Side-chain edits in a nanobody against a multi-ubiquitin domain-containing protein

The target was a multi-ubiquitin domain-containing protein from Hyphomicrobiales, or possibly one domain of it, with this sequence: MTNDDKKDGHDKTITIVVNGTPHSVPKNDELTYAEVVTYFDPTYPQHPQTVYSVTYTRGDKPKEGTLSPGGSVKAKDGMDFHVIPTSES

The binder was a 122-residue nanobody that started from this sequence: QVQLQESGGGLVQAGGSLRLSCTTSGFTDRIFAISWFRQAPGEEREFVGAILKYSGTTYYADSVKGRFTISRDNAKNTFYLQMNSLKTEDTAVYYCAALTVDYATGEVLVYWGQGTQVTVSS

Predicted structure:
Amino acid sequence: MTNDDKKDGHDKTITIVVNGTPHSVPKNDELTYAEVVTYFDPTYPQHPQTVYSVTYTRGDKPKEGTLSPGGSVKAKDGMDFHVIPTSES
Amino acid sequence: QVQLQESGGGLVQAGGSLRLSCTTSGFTDRIFAISWFRQAPGEEREFVGAILKYSGTTYYADSVKGRFTISRDNAKNTFYLQMNSLKTEDTAVYYCAALTVDYATGEVLVYWGQGTQVTVSS
């Protein structure tokens, strides 16, 4: 409880879900497209030209949507991301 | 902004074990993951594994699953790659990489260490 917030991130994390797998992230974080894709495919930063479809539910304004390359969305506890590889054409 | 230093490489016989360390410094609060890569001469850099900073979720390439383990000591800003049951094909320069978020562009920025040589003799 006596968290000076600058010492430990565990008291200030929330859970998001990416393709069914839960992940802890900082409560006030913004989640970028690239970061969310990396949670699904940890090699993505080495192949950033690969395009993924990223959708989510249980968000906060809007509650549902798409996360586009270069974009970000505010993290909310219980957000449910679906990351799907697309053809690179 | 983020500096990484690998250590712990060396020469080891096949079947042996080695533990690599990756110490991070600088703006470490922006790091969301640490990845390990390796590169043998004449080959492309190969993903070995990764650990997410907050959840501790780990990922491993199929070629190292069951033999390598990634762990962290957040108090020391240090990450480890424990390599067991080493094979000659594990011979490579091993790199750690810090994955950070660049909110101005929305991209992941990758900071690399200088690498540490691991040589597995038969």

The site combined strand residues, including H23, S24, P26, E30 and T32, with a helical stretch bearing A34, E35, T38 and Y39. Beyond these lay the loop residues P42 and T43, then P45 and Q46. The binder's CDR2 faced H23 and its neighbours, CDR1 met the helix, CDR3 reached from E30 to P45, and framework aromatics covered P42, T43 and Q46. Numbering here is sequential along each chain and follows no antibody scheme.

All structures and outcomes below were computed predictions, and none was verified by measurement. Each round edited the best design so far, called the template, and was compared with it.

In round 1, the S35L variant of the binder was predicted to gain affinity. The serine in CDR1 had only grazed target P42, whereas leucine packed against it, probably giving the nonpolar proline ring better cover. Binder A50 also replaced F47 against P42, and the backbone of binder G106 gained a hydrogen bond to target T32. This variant became the template.

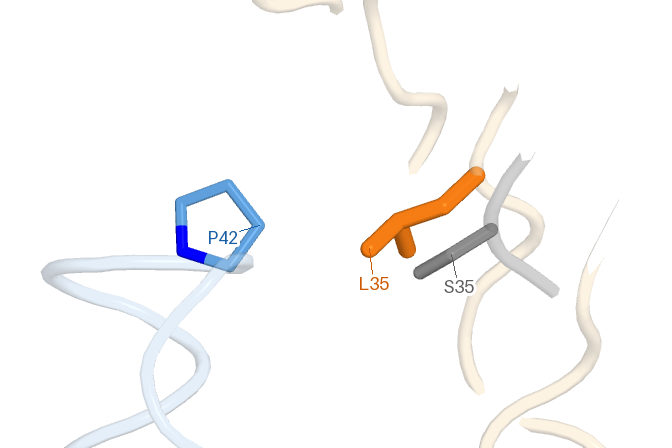
S35L beside target P42, with the old side chain in gray, the new one in orange and the target in blue. The close-ups each come from a single predicted structure, whose polar contacts are dashed; some don't hold up in repeat predictions, and the text doesn't count them.

In round 2, introducing A50I was predicted to lower binding sharply. The CDR2 alanine had rested against target P42, and with isoleucine the binder could not be placed reliably. A branched side chain may have been too large for a space that suited a methyl group.

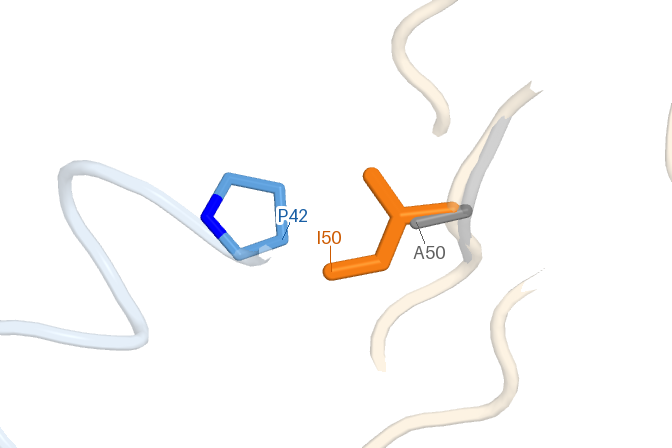
A50I near target P42, with the variant laid onto the template's pose.

In round 3, F32L+V110I produced much weaker modelled binding. In CDR1, F32 had lain against target T38 and Y39, while leucine met P26 instead. In CDR3, V110 had skimmed target P45 and Q46, and isoleucine settled on P45. Losing the aromatic ring from the helix was a plausible cause, but neither edit was tested alone.

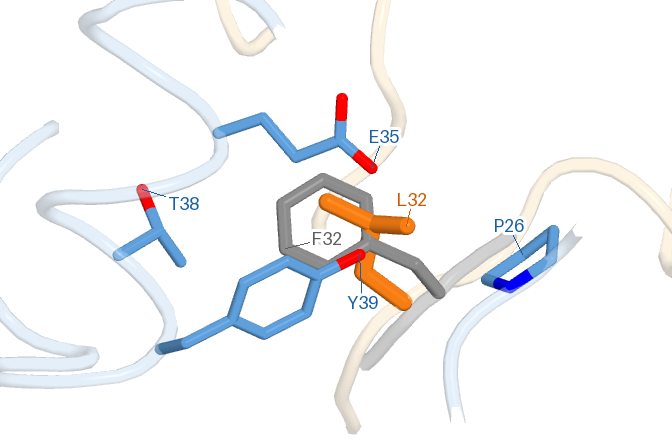
F32L with target P26, E35, T38 and Y39.

In round 4, the T57V variant was predicted to be about as good a binder as the template. Threonine and valine have similar shapes, and both made only marginal contact with target H23 from this CDR2 position. The hydroxyl seemed to matter little, and the template stayed unchanged.

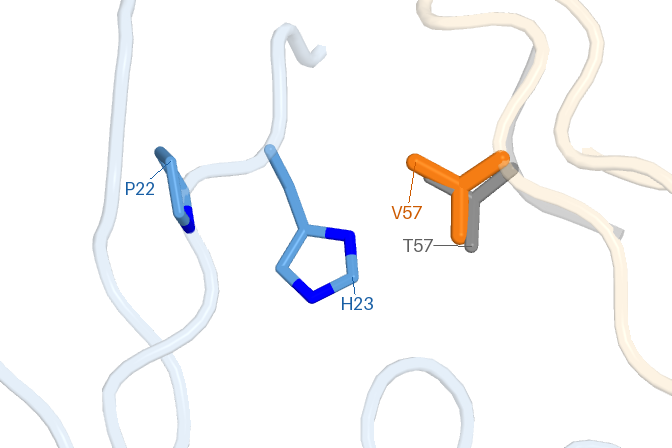
T57V with target P22 and H23.

In round 5, the V101R variant lost predicted affinity. The CDR3 valine had packed against target T32 and E35, and arginine formed salt bridges with D29 and E35. Among other shifts, however, hydrogen bonds from binder Y103 to target N28 and from binder G106 to target T32 disappeared. The charge pairing apparently did not repay the disturbance to the loop.

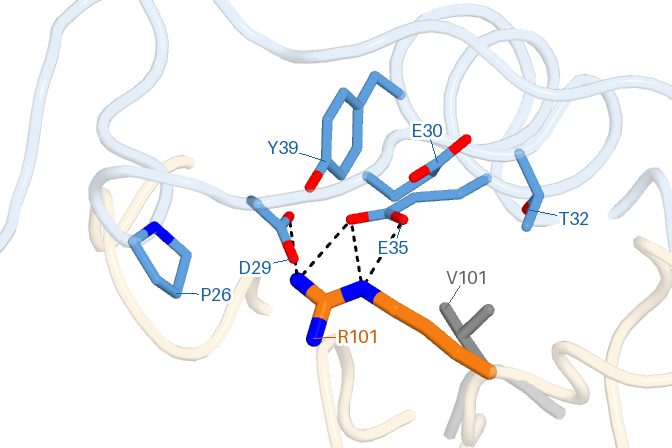
V101R with target P26, D29, E30, T32, E35 and Y39.

In round 6, introducing L99N lowered computed binding. The CDR3 leucine had covered target P45, whereas asparagine hydrogen-bonded to the backbone of P42. Binder L35 gained contact with target T43, but binder Y103 lost its hold on N28 and T32. A polar bond, which must compete with water, was probably a poor exchange for nonpolar packing.

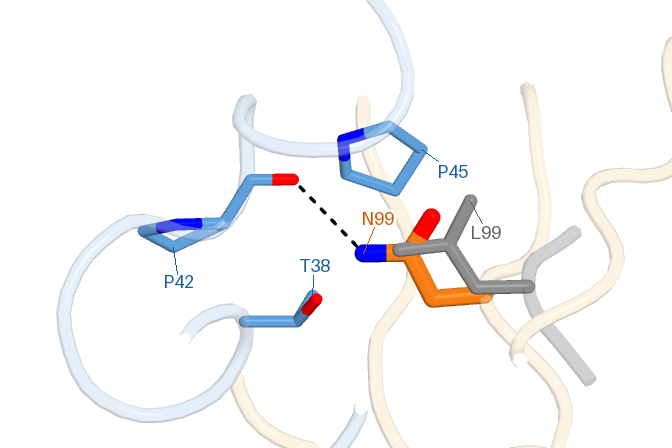
L99N with target T38, P42 and P45.

In round 7, what S55T produced was far weaker predicted binding. The CDR2 serine had sat against target H23 and S24, and the threonine variant gave no dependable arrangement of the complex. Since threonine keeps the hydroxyl, its extra methyl group may have crowded the strand or strained the loop.

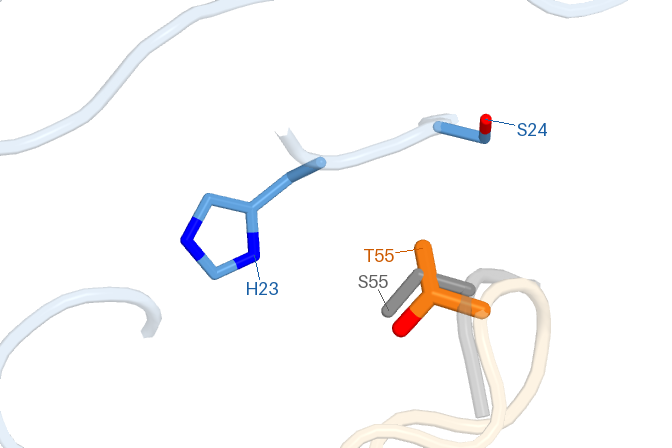
S55T with target H23 and S24.

In round 8, the Y59M variant was modelled as a worse binder than the template. The CDR2 tyrosine had both packed against target P42 and hydrogen-bonded to the backbone of target Y39. Methionine preserved the packing but had no hydroxyl to make the bond, which likely explained the decline.

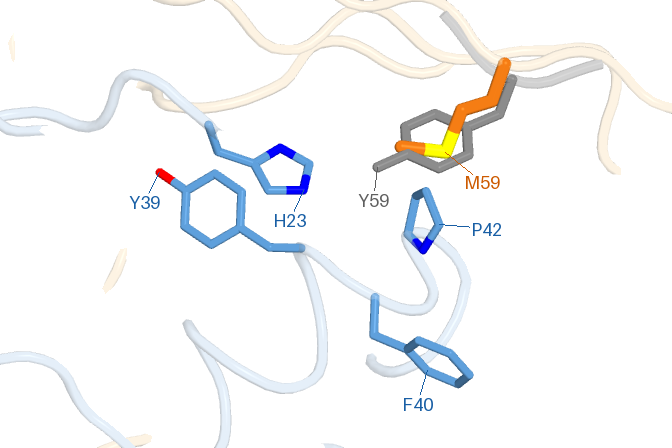
Y59M with target H23, Y39, F40 and P42.

In round 9, the G106E variant suffered a large loss of predicted affinity. The backbone hydrogen bond from this CDR3 glycine to target T32 gave way to simple packing, and the new carboxylate lay close to target E30. Repulsion between the negative charges probably added to the cost of the missing bond.

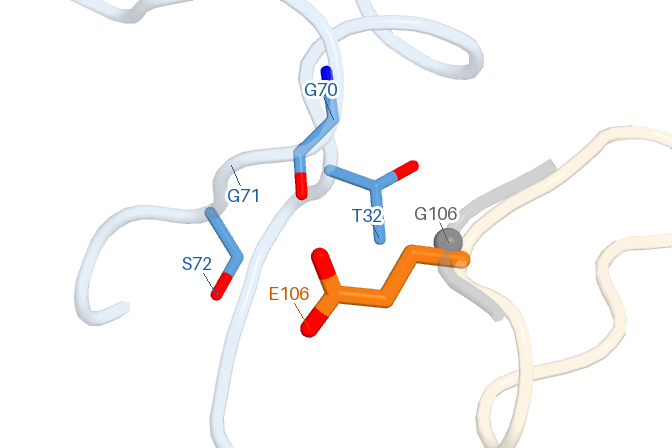
G106E with target T32, G70, G71 and S72.

In round 10, introducing Y59L was predicted to lower binding greatly. Like methionine, leucine kept this CDR2 position against target P42 but gave up the bond to the Y39 backbone. Binder L52 also came away from target H23. The shorter, branched leucine may have been a poorer stand-in for the ring than flexible methionine.

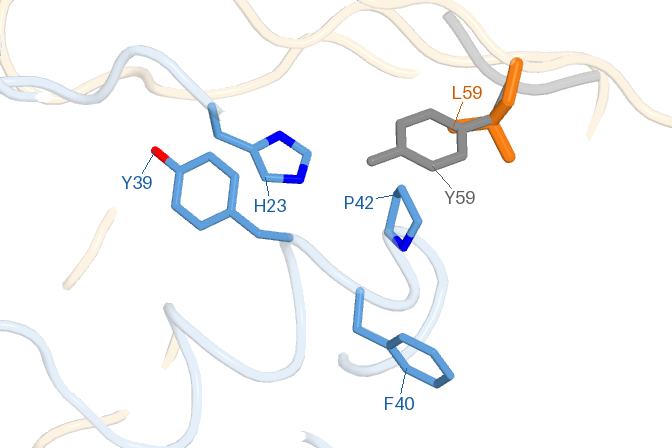
Y59L with target H23, Y39, F40 and P42.

In round 11, L52K led to much weaker binding in the model. The CDR2 leucine had been in contact with target H23 and Y39, and the lysine variant could not be positioned with confidence. Burying a charge without a partner was one possible reason, though there were no reliable new contacts to confirm it.

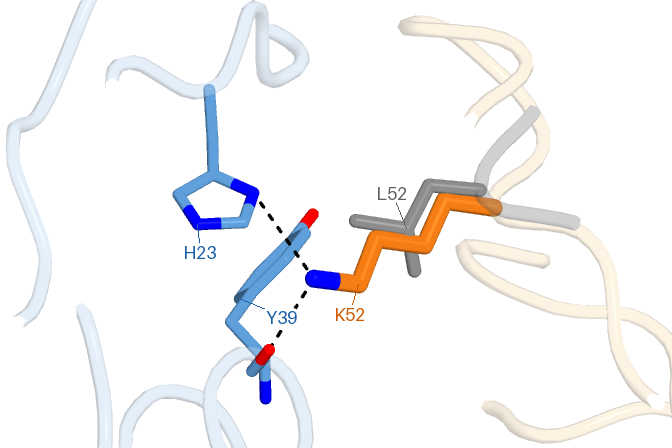
L52K with target H23 and Y39.

In round 12, the F32W+L35M variant was predicted to be a far worse binder than the template. These CDR1 positions had supplied packing, F32 against target T38 and Y39 and L35 against P42, and no trustworthy complex emerged after the change. Tryptophan may have been too bulky, but its effect could not be separated from that of methionine.

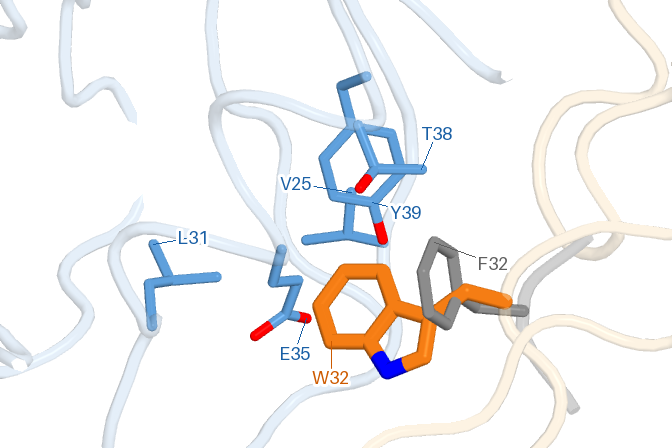
F32W with target V25, L31, E35, T38 and Y39, the variant laid onto the template's pose.

In round 13, the V108L variant lost much of its computed affinity. Leucine retained the CDR3 valine's contacts with target A34 and P45 and added Y44, while binder F32 reached E35. Yet binder A50 left target P42, and the bond from G106 to target T32 broke. The longer side chain may have pushed the binder out of its seat.

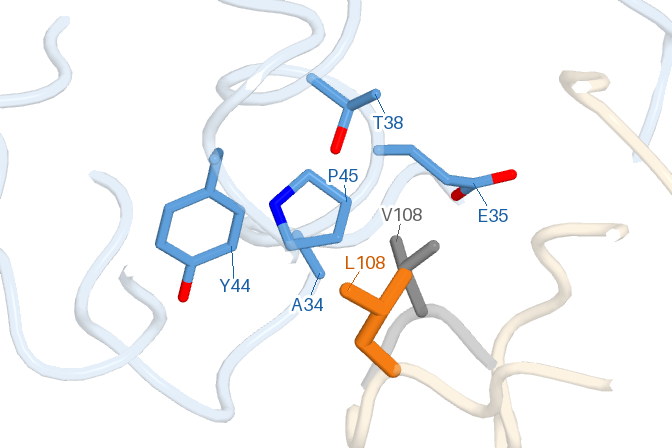
V108L with target A34, E35, T38, Y44 and P45.

In round 14, introducing Y54S cut predicted binding steeply. The CDR2 tyrosine had leaned on target P26, whereas serine touched S24 and hydrogen-bonded to its backbone. Aromatic rings pair well with proline, and the new bond apparently could not replace that broad contact.

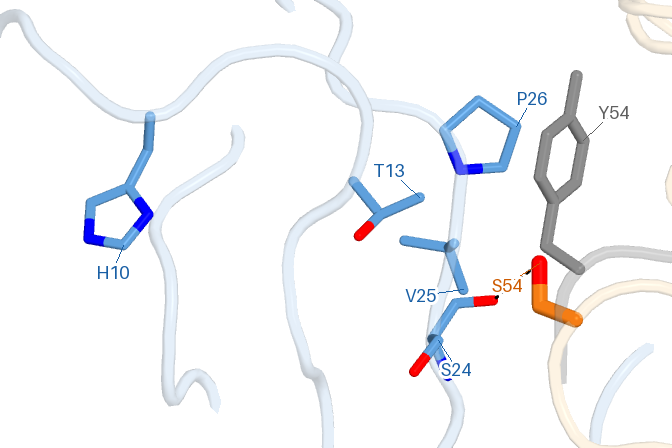
Y54S with target H10, T13, S24, V25 and P26.

In round 15, what L52S produced was tighter predicted binding. Leucine had packed against target H23 and Y39, while serine scarcely reached either, and binder F47 regained its contact with target P42. The local contacts did not explain the gain, although a smaller residue may have let CDR2 settle more comfortably. The template now carried S35L+L52S.

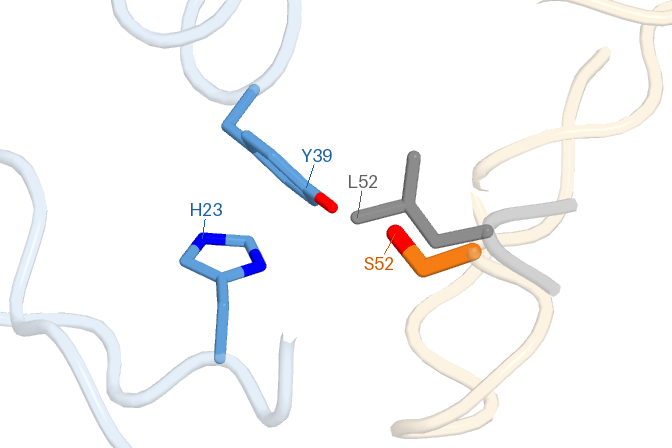
L52S with target H23 and Y39.

In round 16, the V108I variant was modelled as roughly equal to the template in binding. Isoleucine kept this CDR3 position on target A34 and P45 and added E35, while binder G106 lost its bond to target T32. That bond had also broken with leucine, so its loss alone seemed not to decide the outcome. Isoleucine's valine-like branching may have fitted better, though the template had changed too. The edit was not kept.

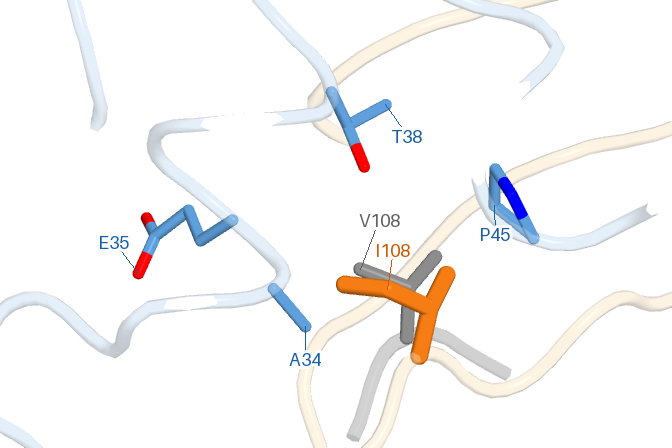
V108I with target A34, E35, T38 and P45.

In round 17, the T57V+E107V variant gained predicted affinity. In CDR2, T57 had by now been packing against target H23, and valine touched both H23 and T21. In CDR3, position 107 only brushed target A34 before and after. Binder F32 gained target P26, while the hydrogen bonds from Y103 to N28 and from G106 to T32 were lost. Removing a negative charge near an acidic surface may have helped, but T57V had been neutral only on an earlier template, so neither edit could take the credit. Both were kept.

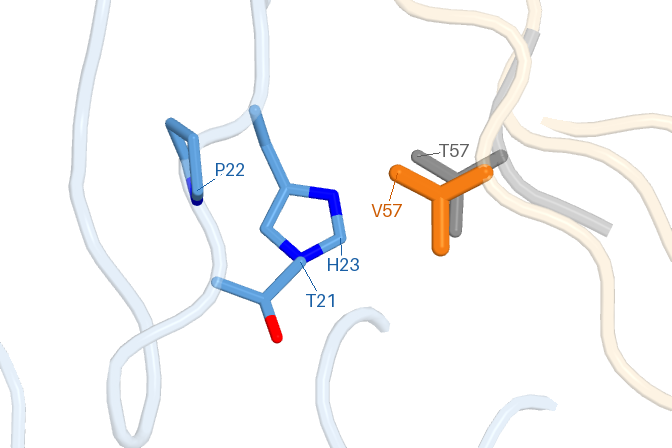
T57V with target T21, P22 and H23.

The best design overall carried S35L+L52S+T57V+E107V. It was predicted to bind far better than the start, and its interface was modelled with confidence. Its sequence was: QVQLQESGGGLVQAGGSLRLSCTTSGFTDRIFAILWFRQAPGEEREFVGAISKYSGVTYYADSVKGRFTISRDNAKNTFYLQMNSLKTEDTAVYYCAALTVDYATGVVLVYWGQGTQVTVSS

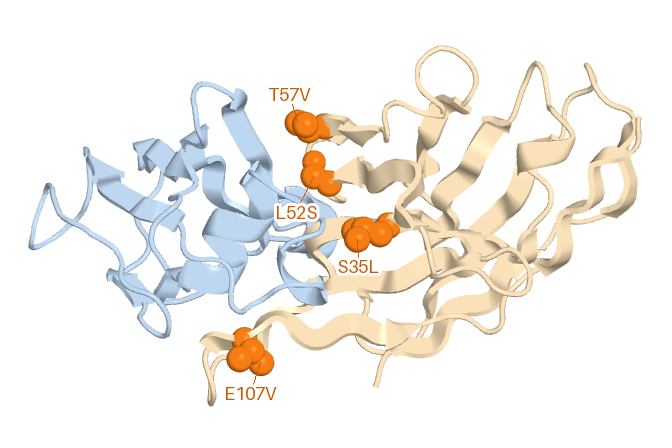
The whole final complex, with the target in pale blue, the binder in pale orange and the side chains that differ from the start as orange spheres.

Taken together, the predictions favored a binder that covered the target's prolines with well-fitted nonpolar side chains. Target P42 was best served by leucine at binder position 35, a small alanine at 50 and a tyrosine at 59 that also bonded to the Y39 backbone. Target P26 suited an aromatic ring at 54, and P45 suited leucine at 99 and valine or isoleucine at 108. Phenylalanine at 32 covered T38 and Y39, although it was only ever changed alongside another edit.

Near target H23, the predictions favored serines at binder positions 52 and 55. Valine was preferred at 101, and valines at 57 and 107 were favored as a pair. The changes to avoid were extra bulk at 50 or 55, leucine at 108, lysine at 52, arginine at 101, and an acid at 106 beside target E30. Trading packing on a proline for a new hydrogen bond also lowered predicted binding, at both 54 and 99.